The target is a peptidase A2 domain-containing protein from Trichonephila inaurata madagascariensis.

Target sequence, possibly one domain of the protein: MAFLLSKKKKDLIELAEELGLIVEAGFTKPKLKDLIVKSPNYVEEDVKVMFDSIVKDRISTEEKAEKLRREEREYKLEKLRKQAEKNTNTMNNSENVQTPKLIHETFHV

Starting minibinder sequence: NKFLIAIVKIQLIRLGSHHDRVMAPVNRPIAEVQAALAALGGGDGEEEARLEARLKSLYKTQMSVARDYVLARRALKMRLLDLEIEQAREERRQ

Here is the predicted structure of the unmutated complex.
């Protein structure tokens, strides 16, 4: 029972749907908890295991997505750094040649 | 890696179909007992108790089947997530 109190609404929606309950768009978290607890098939131990699994699935997904987003940001920054080094070396060696478009395209790739 | 992603997606569909097939013979008797209880209307206490005990047992089975499905599905969803992340990393390197 108490294990339902501090979790996201979408986790409660998924749990209710897996229990075979009908969920309407306007249901609040208290309403969803009441619906779940009053379900005819409610067995606290099994519902707790199911809900823990649903919540862990969401948390794992969010953590992995954030890690991938961070890695992509770092990859883009490294590309920009390498292009800046290349452009700096090119300007030192190539007088009177300007390549601002090359720098601009690096930001877009 | 795209091949493995397709395989896991197919496995998820098959798991859902299997769950439906296992749950149907649980849900059918539940509906029958519910109808029998409604038809009694409280007029036979011994029969009502018998039907309610049967219904309680069926609900426990329904819960067990639902629990097993959610756990099996999580295993496949986590594998799919890992494969999709690795595919995105591979595409970034190209």
């Amino acid at each position: 029972m108490a294990f339902l109190l501090s979790k996201k609404k979408k986790d409660l929606i998924e749990l209710a749907e897996e229990l075979g309950l009908i969920v309407e768009a306007g249901f609040t978290k208290p309403k969803l908890k009441d619906l779940i607890v009053k379900s005819p098939n409610y067995v606290e131990e099994d519902v707790k295991v199911m809900f823990d699994s649903i919540v862990k699935d969401r948390i794992s997904t969010e953590e992995k997505a954030e890690k991938l987003r961070r890695e992509e940001r770092e990859y883009k920054l490294e590309k920009l750094r390498k292009q800046a080094e290349k452009n700096t070396n090119t300007m030192n060696n190539s007088e009177n040649v300007q390549t601002p478009k090359l720098i601009h395209e690096t930001f877009h790739v | 890696n795209k091949f493995l992603i397709a395989i896991v997606k197919i496995q998820l569909i098959r798991l859902g179909s299997h769950h439906d097939r296992v749950m149907a013979p649980v849900n059918r008797p539940i509906a029958e007992v519910q109808a029998a209880l409604a038809a009694l209307g409280g007029g036979d206490g011994e029969e009502e108790a018998r039907l309610e005990a049967r219904l309680k047992s069926l609900y426990k089975t329904q819960m067990s089947v639902a629990r097993d499905y959610v756990l099996a599905r999580r295993a496949l969803k986590m594998r799919l997530l890992d494969l999709e992340i690795e595919q995105a990393r591979e595409e970034r390197r190209q």

All structures and binding effects described here are computed rather than measured, and would need to be confirmed by experiment.

Once V70Y+I85F is made, the binder is predicted to grip the target more loosely than its parent, the starting design. Binder V70 rests against target E18 and M50. Tyrosine keeps these contacts, reaches target I54 and hydrogen bonds to target E14, while binder F85 adds target A65 to its neighbours K64 and L68. However, binder R73 loses its salt bridge to E14, which passes to binder R74. The aromatic rings may disturb nearby side chains by more than their added contact repays.

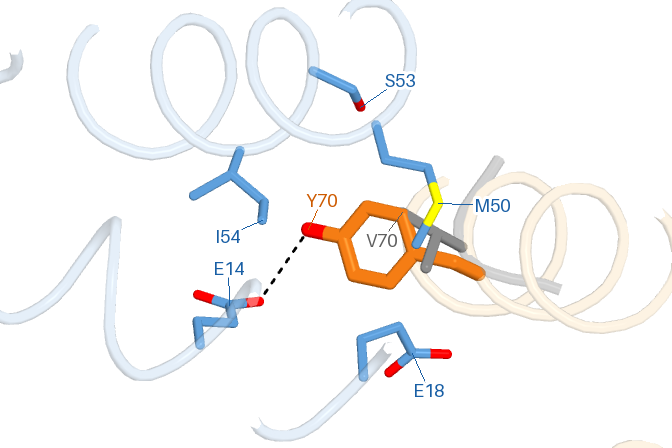
V70Y is shown near target E14, E18, M50 and I54, with the old side chain gray, the new one orange and target residues blue. Here and below, any dashes link polar atoms that lie close in one sampled model; the text follows the consensus of the predictions, so the two can differ.

Swapped into the parent, F3M+Q34L boosts predicted binding, and this variant becomes the new parent. Both positions lie in the binder's first helix, and neither makes steady contact with the target before or after mutation. On the second helix, which forms the interface, M63 gains contact with target N41 and A66 with target M50. An indirect effect on how that helix sits is plausible, but the contacts do not establish a cause.

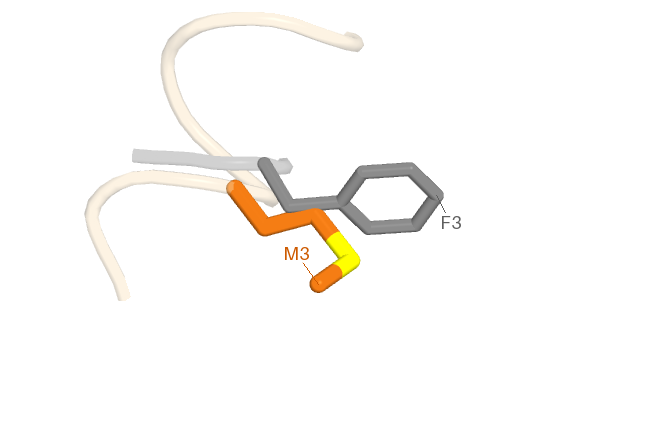
F3M is shown with no target residue close enough to be drawn.

Against the parent, M63F+R73Q likely loses on binding by a wide margin, and no reliable bound structure emerges. In the parent, binder M63 nestles among target L19, N41, V43, D46, V47 and M50, and binder R73 forms salt bridges with target E14 and E18. A rigid phenyl ring may fit poorly where flexible methionine adapts, and neutral glutamine cannot replace the charge pairing. Either change could be responsible.

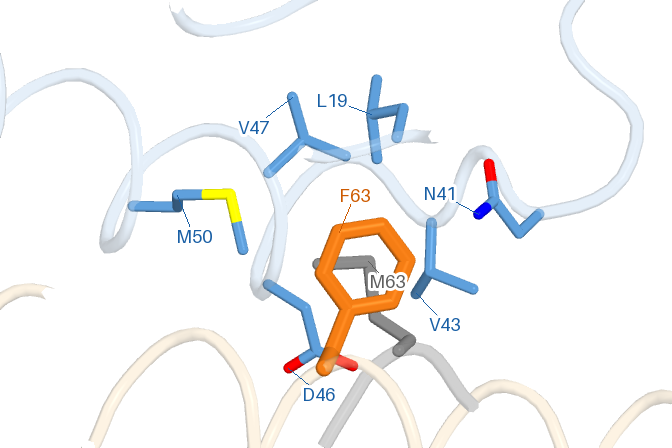
M63F is shown among target L19, N41, V43, D46, V47 and M50.

In the Y59M+R89H variant, predicted binding is preserved, and without a gain the parent stays. Methionine at binder position 59 lies against target P40 and N41 as tyrosine does, so this loop appears not to require a ring. Binder H89 only grazes target L68 and E71. It gives up the arginine's salt bridge to E71 but also removes a positive charge from beside target K67, and these effects may offset each other.

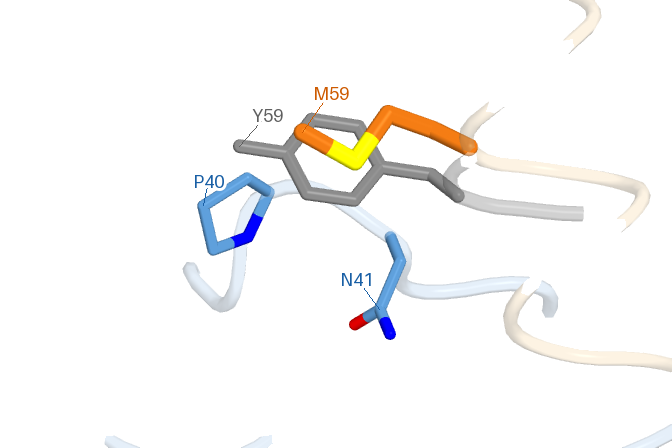
Y59M is shown beside target P40 and N41.

With L71I+R92Y in place, the binder is expected to hold the target less tightly than the parent does. Binder residue 71 touches target V49 as either leucine or isoleucine. The clearer change is near the binder's C-terminus, where R92 forms a salt bridge with target E71 and a backbone hydrogen bond with target Y75. Tyrosine lies against target E72 and Y75 but makes neither polar interaction, suggesting that this acidic stretch is better served by a positive charge.

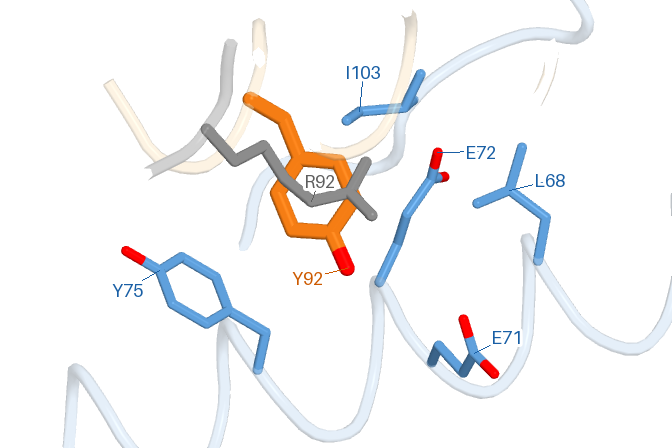
R92Y is shown near target E71, E72 and Y75, with the old binder laid onto the new pose.

Introduced into the parent, R73L+R74I severely impairs predicted binding and leaves the binder without a dependable placement on the target. Binder R73 ordinarily pairs with target E14 and E18, while binder R74 lies along target S53, K56 and D57. The mutations put hydrocarbon side chains opposite this largely acidic surface, which probably leaves its carboxylates shielded from water with less charge to balance them.

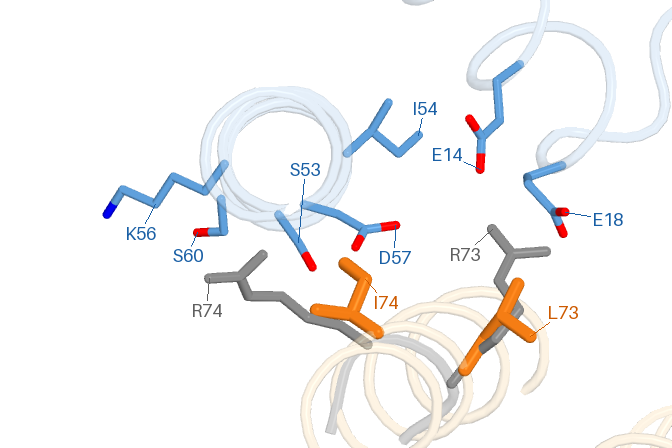
R73L+R74I is laid onto the parent's pose near target E14, E18, S53, K56 and D57.

Compared with the parent, R67Q+Y69L likely binds far more weakly, and its bound arrangement cannot be modelled with confidence. In the parent, binder R67 lays its aliphatic stem against the target around V49 and M50 and pairs its charged tip with target D46. Binder Y69 leans on target E18. Glutamine is shorter than arginine and uncharged, and leucine lacks the tyrosine's broad face, so both contacts may suffer.

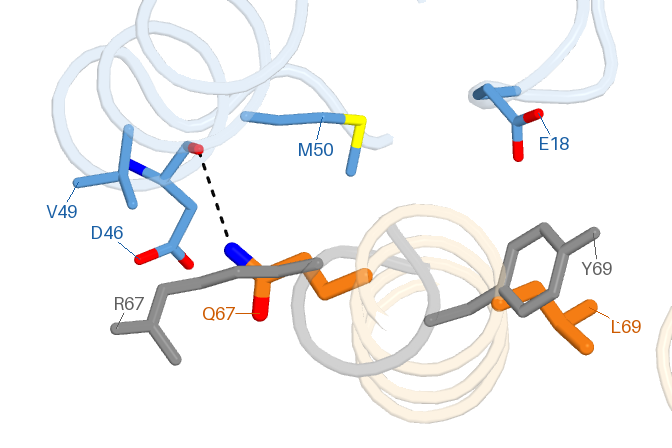
R67Q+Y69L is shown with target E18, D46, V49 and M50.

For R73E+K77D, predicted binding is sharply diminished, and no trustworthy complex is obtained. Binder R73 and K77 normally form salt bridges, the former with target E14 and E18 and the latter with target D57. Reversing both charges would turn attraction into repulsion. Each variant that replaces R73 has now lost heavily, which points to its importance, although a second mutation accompanies it every time.

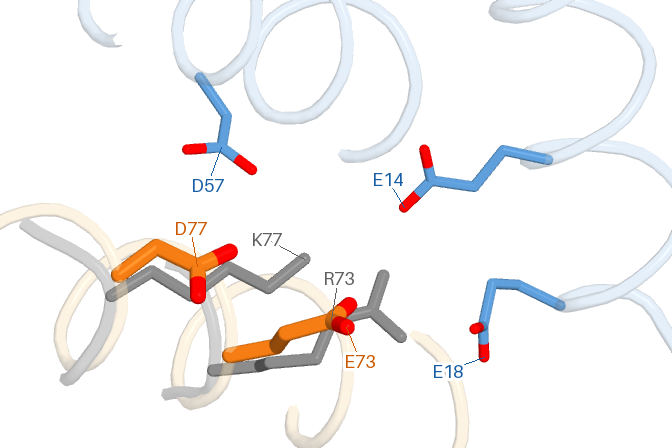
R73E+K77D is laid onto the parent's pose beside target E14, E18 and D57.

Once Y59I+M78K is made, the modelled grip on the target is much looser than the parent's. Binder I59 keeps contact with target N41 but loses P40, and the hydrogen bond from binder Q62 to N41 disappears. Binder M78 rests on target D57 and S60, whereas its lysine replacement brings a positive charge close to target K64. Repulsion there and poorer coverage of the loop may both contribute, and new salt bridges from binder R74 to target E14 and E18 do not compensate.

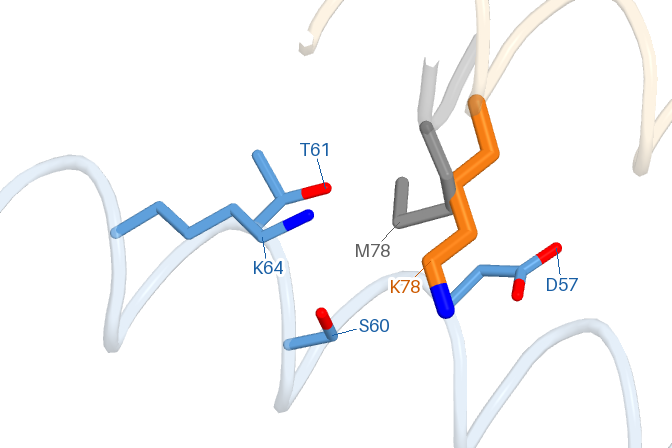
M78K is shown near target D57, S60, T61 and K64.

Swapped into the parent, R74Q+A88I improves predicted binding, and both mutations are carried forward. Binder R74 lies along target S53, K56 and D57 without a salt bridge, whereas glutamine hydrogen bonds to D57. Binder A88 scarcely reaches target L68, but the larger isoleucine packs against it, as binder I85 now does too. Binder V70 also gains contact with target I54. Better burial of the hydrophobic L68 is a reasonable explanation, though the hydrogen bond may share the credit.

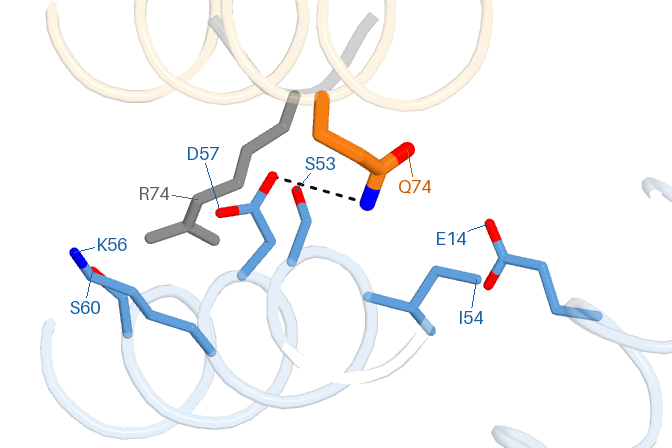
R74Q is shown near target S53, I54, K56 and D57.

Against this new parent, V70M+L81P likely loses on binding. Binder M70 meets the same target residues as valine, namely E18, M50 and I54. Binder L81 packs against target T61 and K64, which proline only brushes, and binder Q74 moves its hydrogen bond from target D57 to S53. Proline lacks the backbone amide hydrogen that a helix needs, so distortion of the binding helix is a plausible cause.

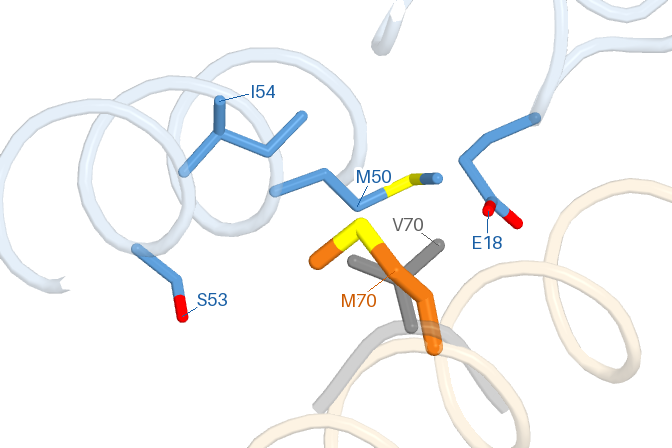
V70M is shown with target E18, M50, S53 and I54.

In the R67A+V70I variant, predicted binding is diminished. Alanine at binder position 67 loses the salt bridge to target D46 and the packing on M50, while binder I70 keeps target M50 and I54 but leaves E18. The binder shifts, gaining contacts around target K67, L68 and E71 as its M63 slips off target N41 and V43. Taken with the earlier glutamine substitution, this suggests that binder R67 helps anchor its end of the interface.

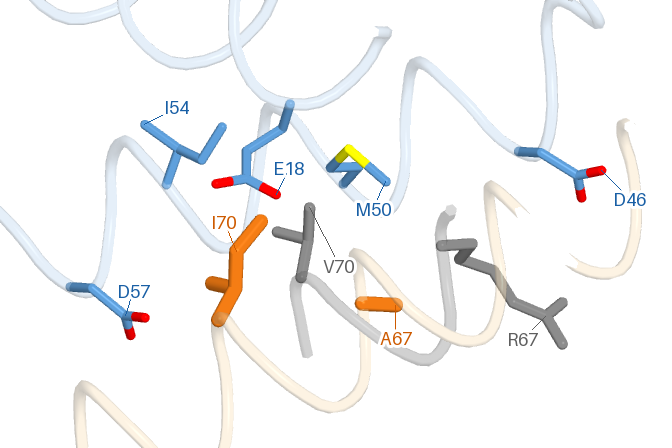
R67A+V70I is shown near target E18, D46, M50 and I54.

With Y59T+L81R in place, the binder is predicted to grip the target more loosely than the parent does. Binder R81 trades the leucine's contact with target K64 for a salt bridge to target D57 and a hydrogen bond to target T61, but binder M78 loses its contact with D57. Binder T59, like isoleucine before it, touches target N41 and misses P40. Short, beta-branched side chains may cover this loop poorly, and the new polar bonds do not ensure a net gain.

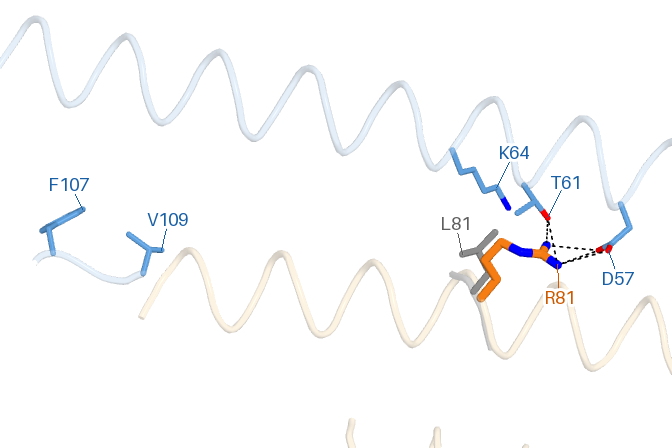
L81R is shown near target D57, T61 and K64.

Introduced into the parent, Y69F+Q74H leaves predicted binding essentially unaltered, and the parent is retained. Binder F69 leans on target E18 as tyrosine does, so the hydroxyl seems dispensable. Binder H74 preserves the glutamine's hydrogen bond to target D57 and adds packing around target S53 and K56, while binder V70 loses target I54. Either polar side chain appears able to serve D57.

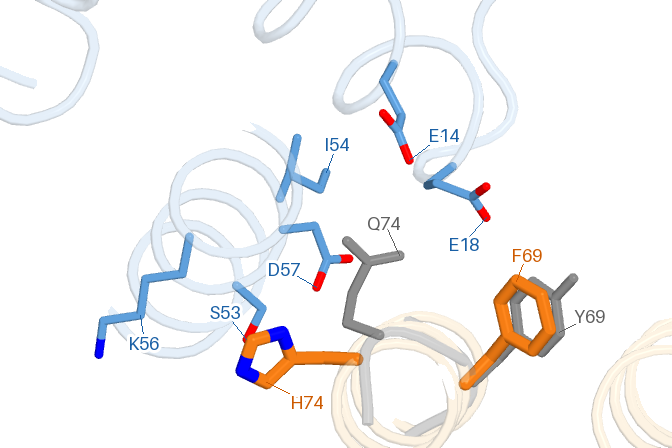
Y69F+Q74H is shown with target E18, S53, K56 and D57.

Against the parent, A66Q+Q74R likely wins on binding, and it becomes the new parent. Binder A66 makes only glancing contact with target E18 and M50, but glutamine is long enough to hydrogen bond to the backbone of E18. The restored binder R74 forms salt bridges with target E14, E18 and D57 and packs on I54, while binder R73 gives up E14. With arginine back at 74, the earlier gain from R74Q+A88I seems more likely to reflect I88, or else the best residue at 74 depends on its neighbours.

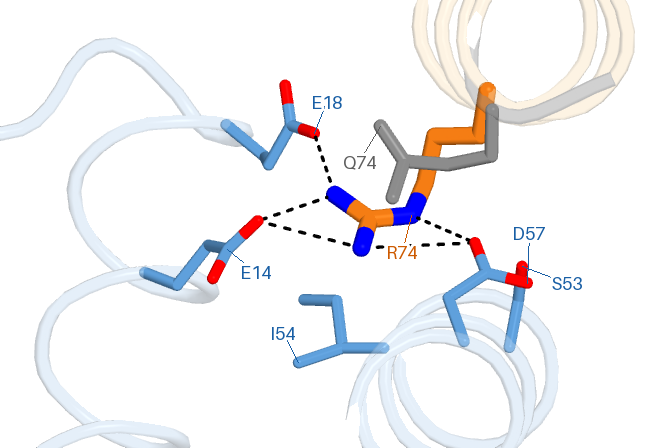
Q74R is shown among target E14, E18, I54 and D57.

For K60E+L81A, predicted binding is preserved, and neither mutation is adopted. Binder residue 60 only skims target V43 with either charge. Binder A81 loses the leucine's contact with target T61 at no evident cost. Since alanine favours a helix, this tolerance suggests that the earlier losses with proline and arginine at 81 arise from what those residues introduce, or from their accompanying mutations, rather than from the missing leucine.

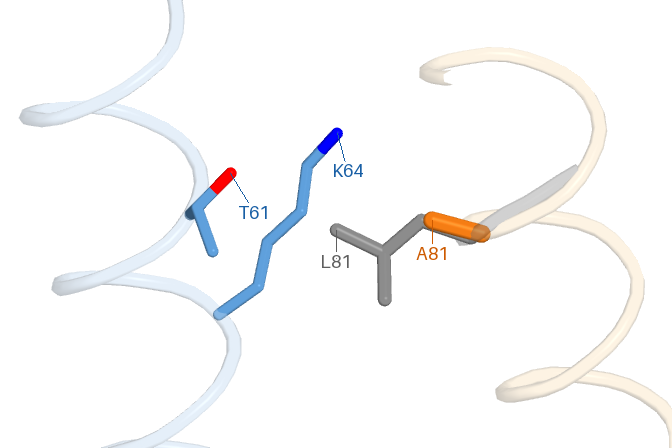
L81A is shown opposite target T61 and K64.

Once Y59N+K60R is made, the binder is expected to grip the target about as tightly as the parent, which stays in place. Binder N59 retains the tyrosine's contacts with target P40 and N41 and adds a hydrogen bond to the backbone of P40. Such a bond at the edge of an interface may do little more than replace one to water. Binder R60 remains as peripheral to target V43 as lysine.

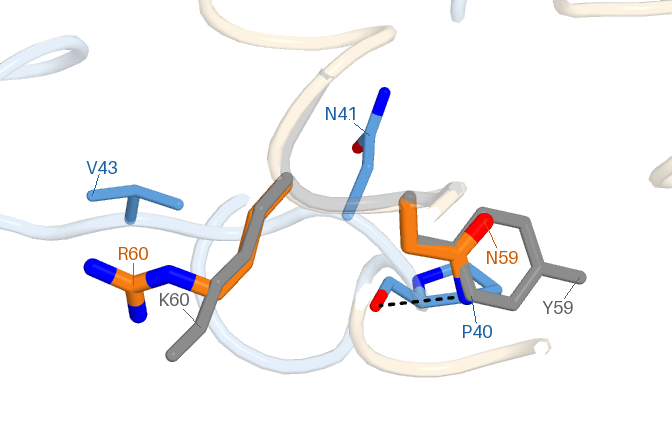
Y59N+K60R is shown beside target P40, N41 and V43.

Swapped into the parent, Y59R+D82L does not appreciably alter predicted binding and is not kept. Binder R59 is another side chain able to lie against both target P40 and N41. Binder L82 replaces the aspartate's salt bridge to target K64 with packing against the same lysine, whose long aliphatic stem may make either interaction serviceable.

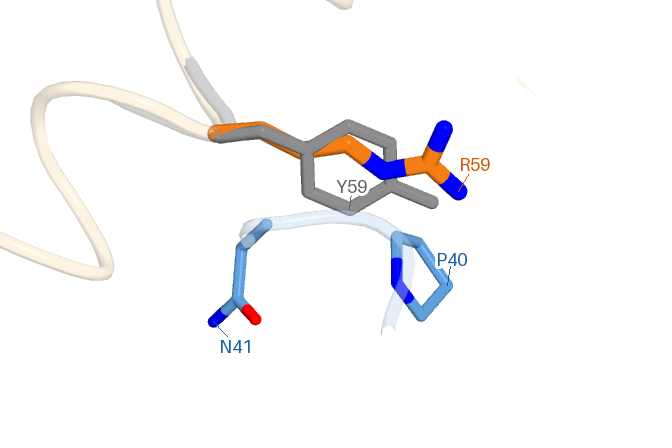
Y59R is shown against target P40 and N41.

The best design overall is the parent produced by A66Q+Q74R. It differs from the start by F3M+Q34L+A66Q+A88I, has a confidently modelled interface, and is predicted to bind far better than the starting design.

Final sequence: NKMLIAIVKIQLIRLGSHHDRVMAPVNRPIAEVLAALAALGGGDGEEEARLEARLKSLYKTQMSVQRDYVLARRALKMRLLDLEIEQIREERRQ

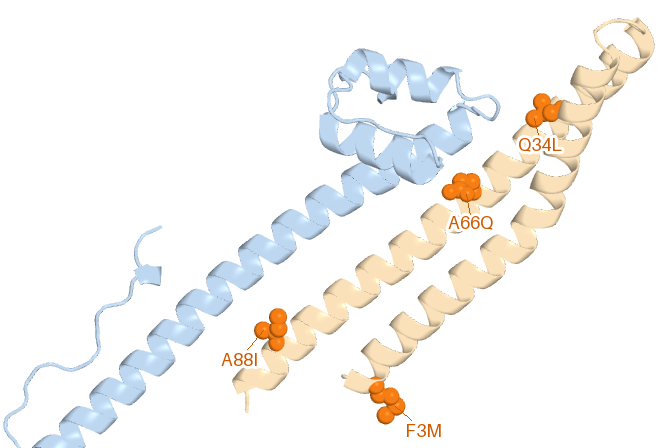
The final complex is shown with the target pale blue, the binder pale orange and the side chains that differ from the start as orange spheres.

Although mutations are always paired and individual roles remain inferences, the predictions favour a long binder helix that presents positive charge to the target's acidic patches and well-fitted nonpolar groups to its hydrophobic ones. On the binder, arginine is favoured at 67 for target D46, at 73 for target E18, and at 92 for target E71 and E72. Position 74 suits a polar donor for target D57, and arginine there can also reach E14 and E18. Methionine at 63 fits the hollow around target L19, V43 and V47, a compact valine at 70 rests on target M50, and isoleucines at 85 and 88 cover target L68. Glutamine at 66 supplies a hydrogen bond to the backbone of target E18.

The predictions allow more freedom at binder positions 60, 81, 82 and 89, and at 59 as long as the side chain reaches both target P40 and N41. They disfavour removing or reversing the positive charges facing target E14, E18, D46 and D57 all too readily, with binder R67 and R73 the most consistently sensitive. They also weigh against larger side chains at binder position 70, a rigid ring at 63, a lysine at 78 beside target K64, and proline within the binding helix.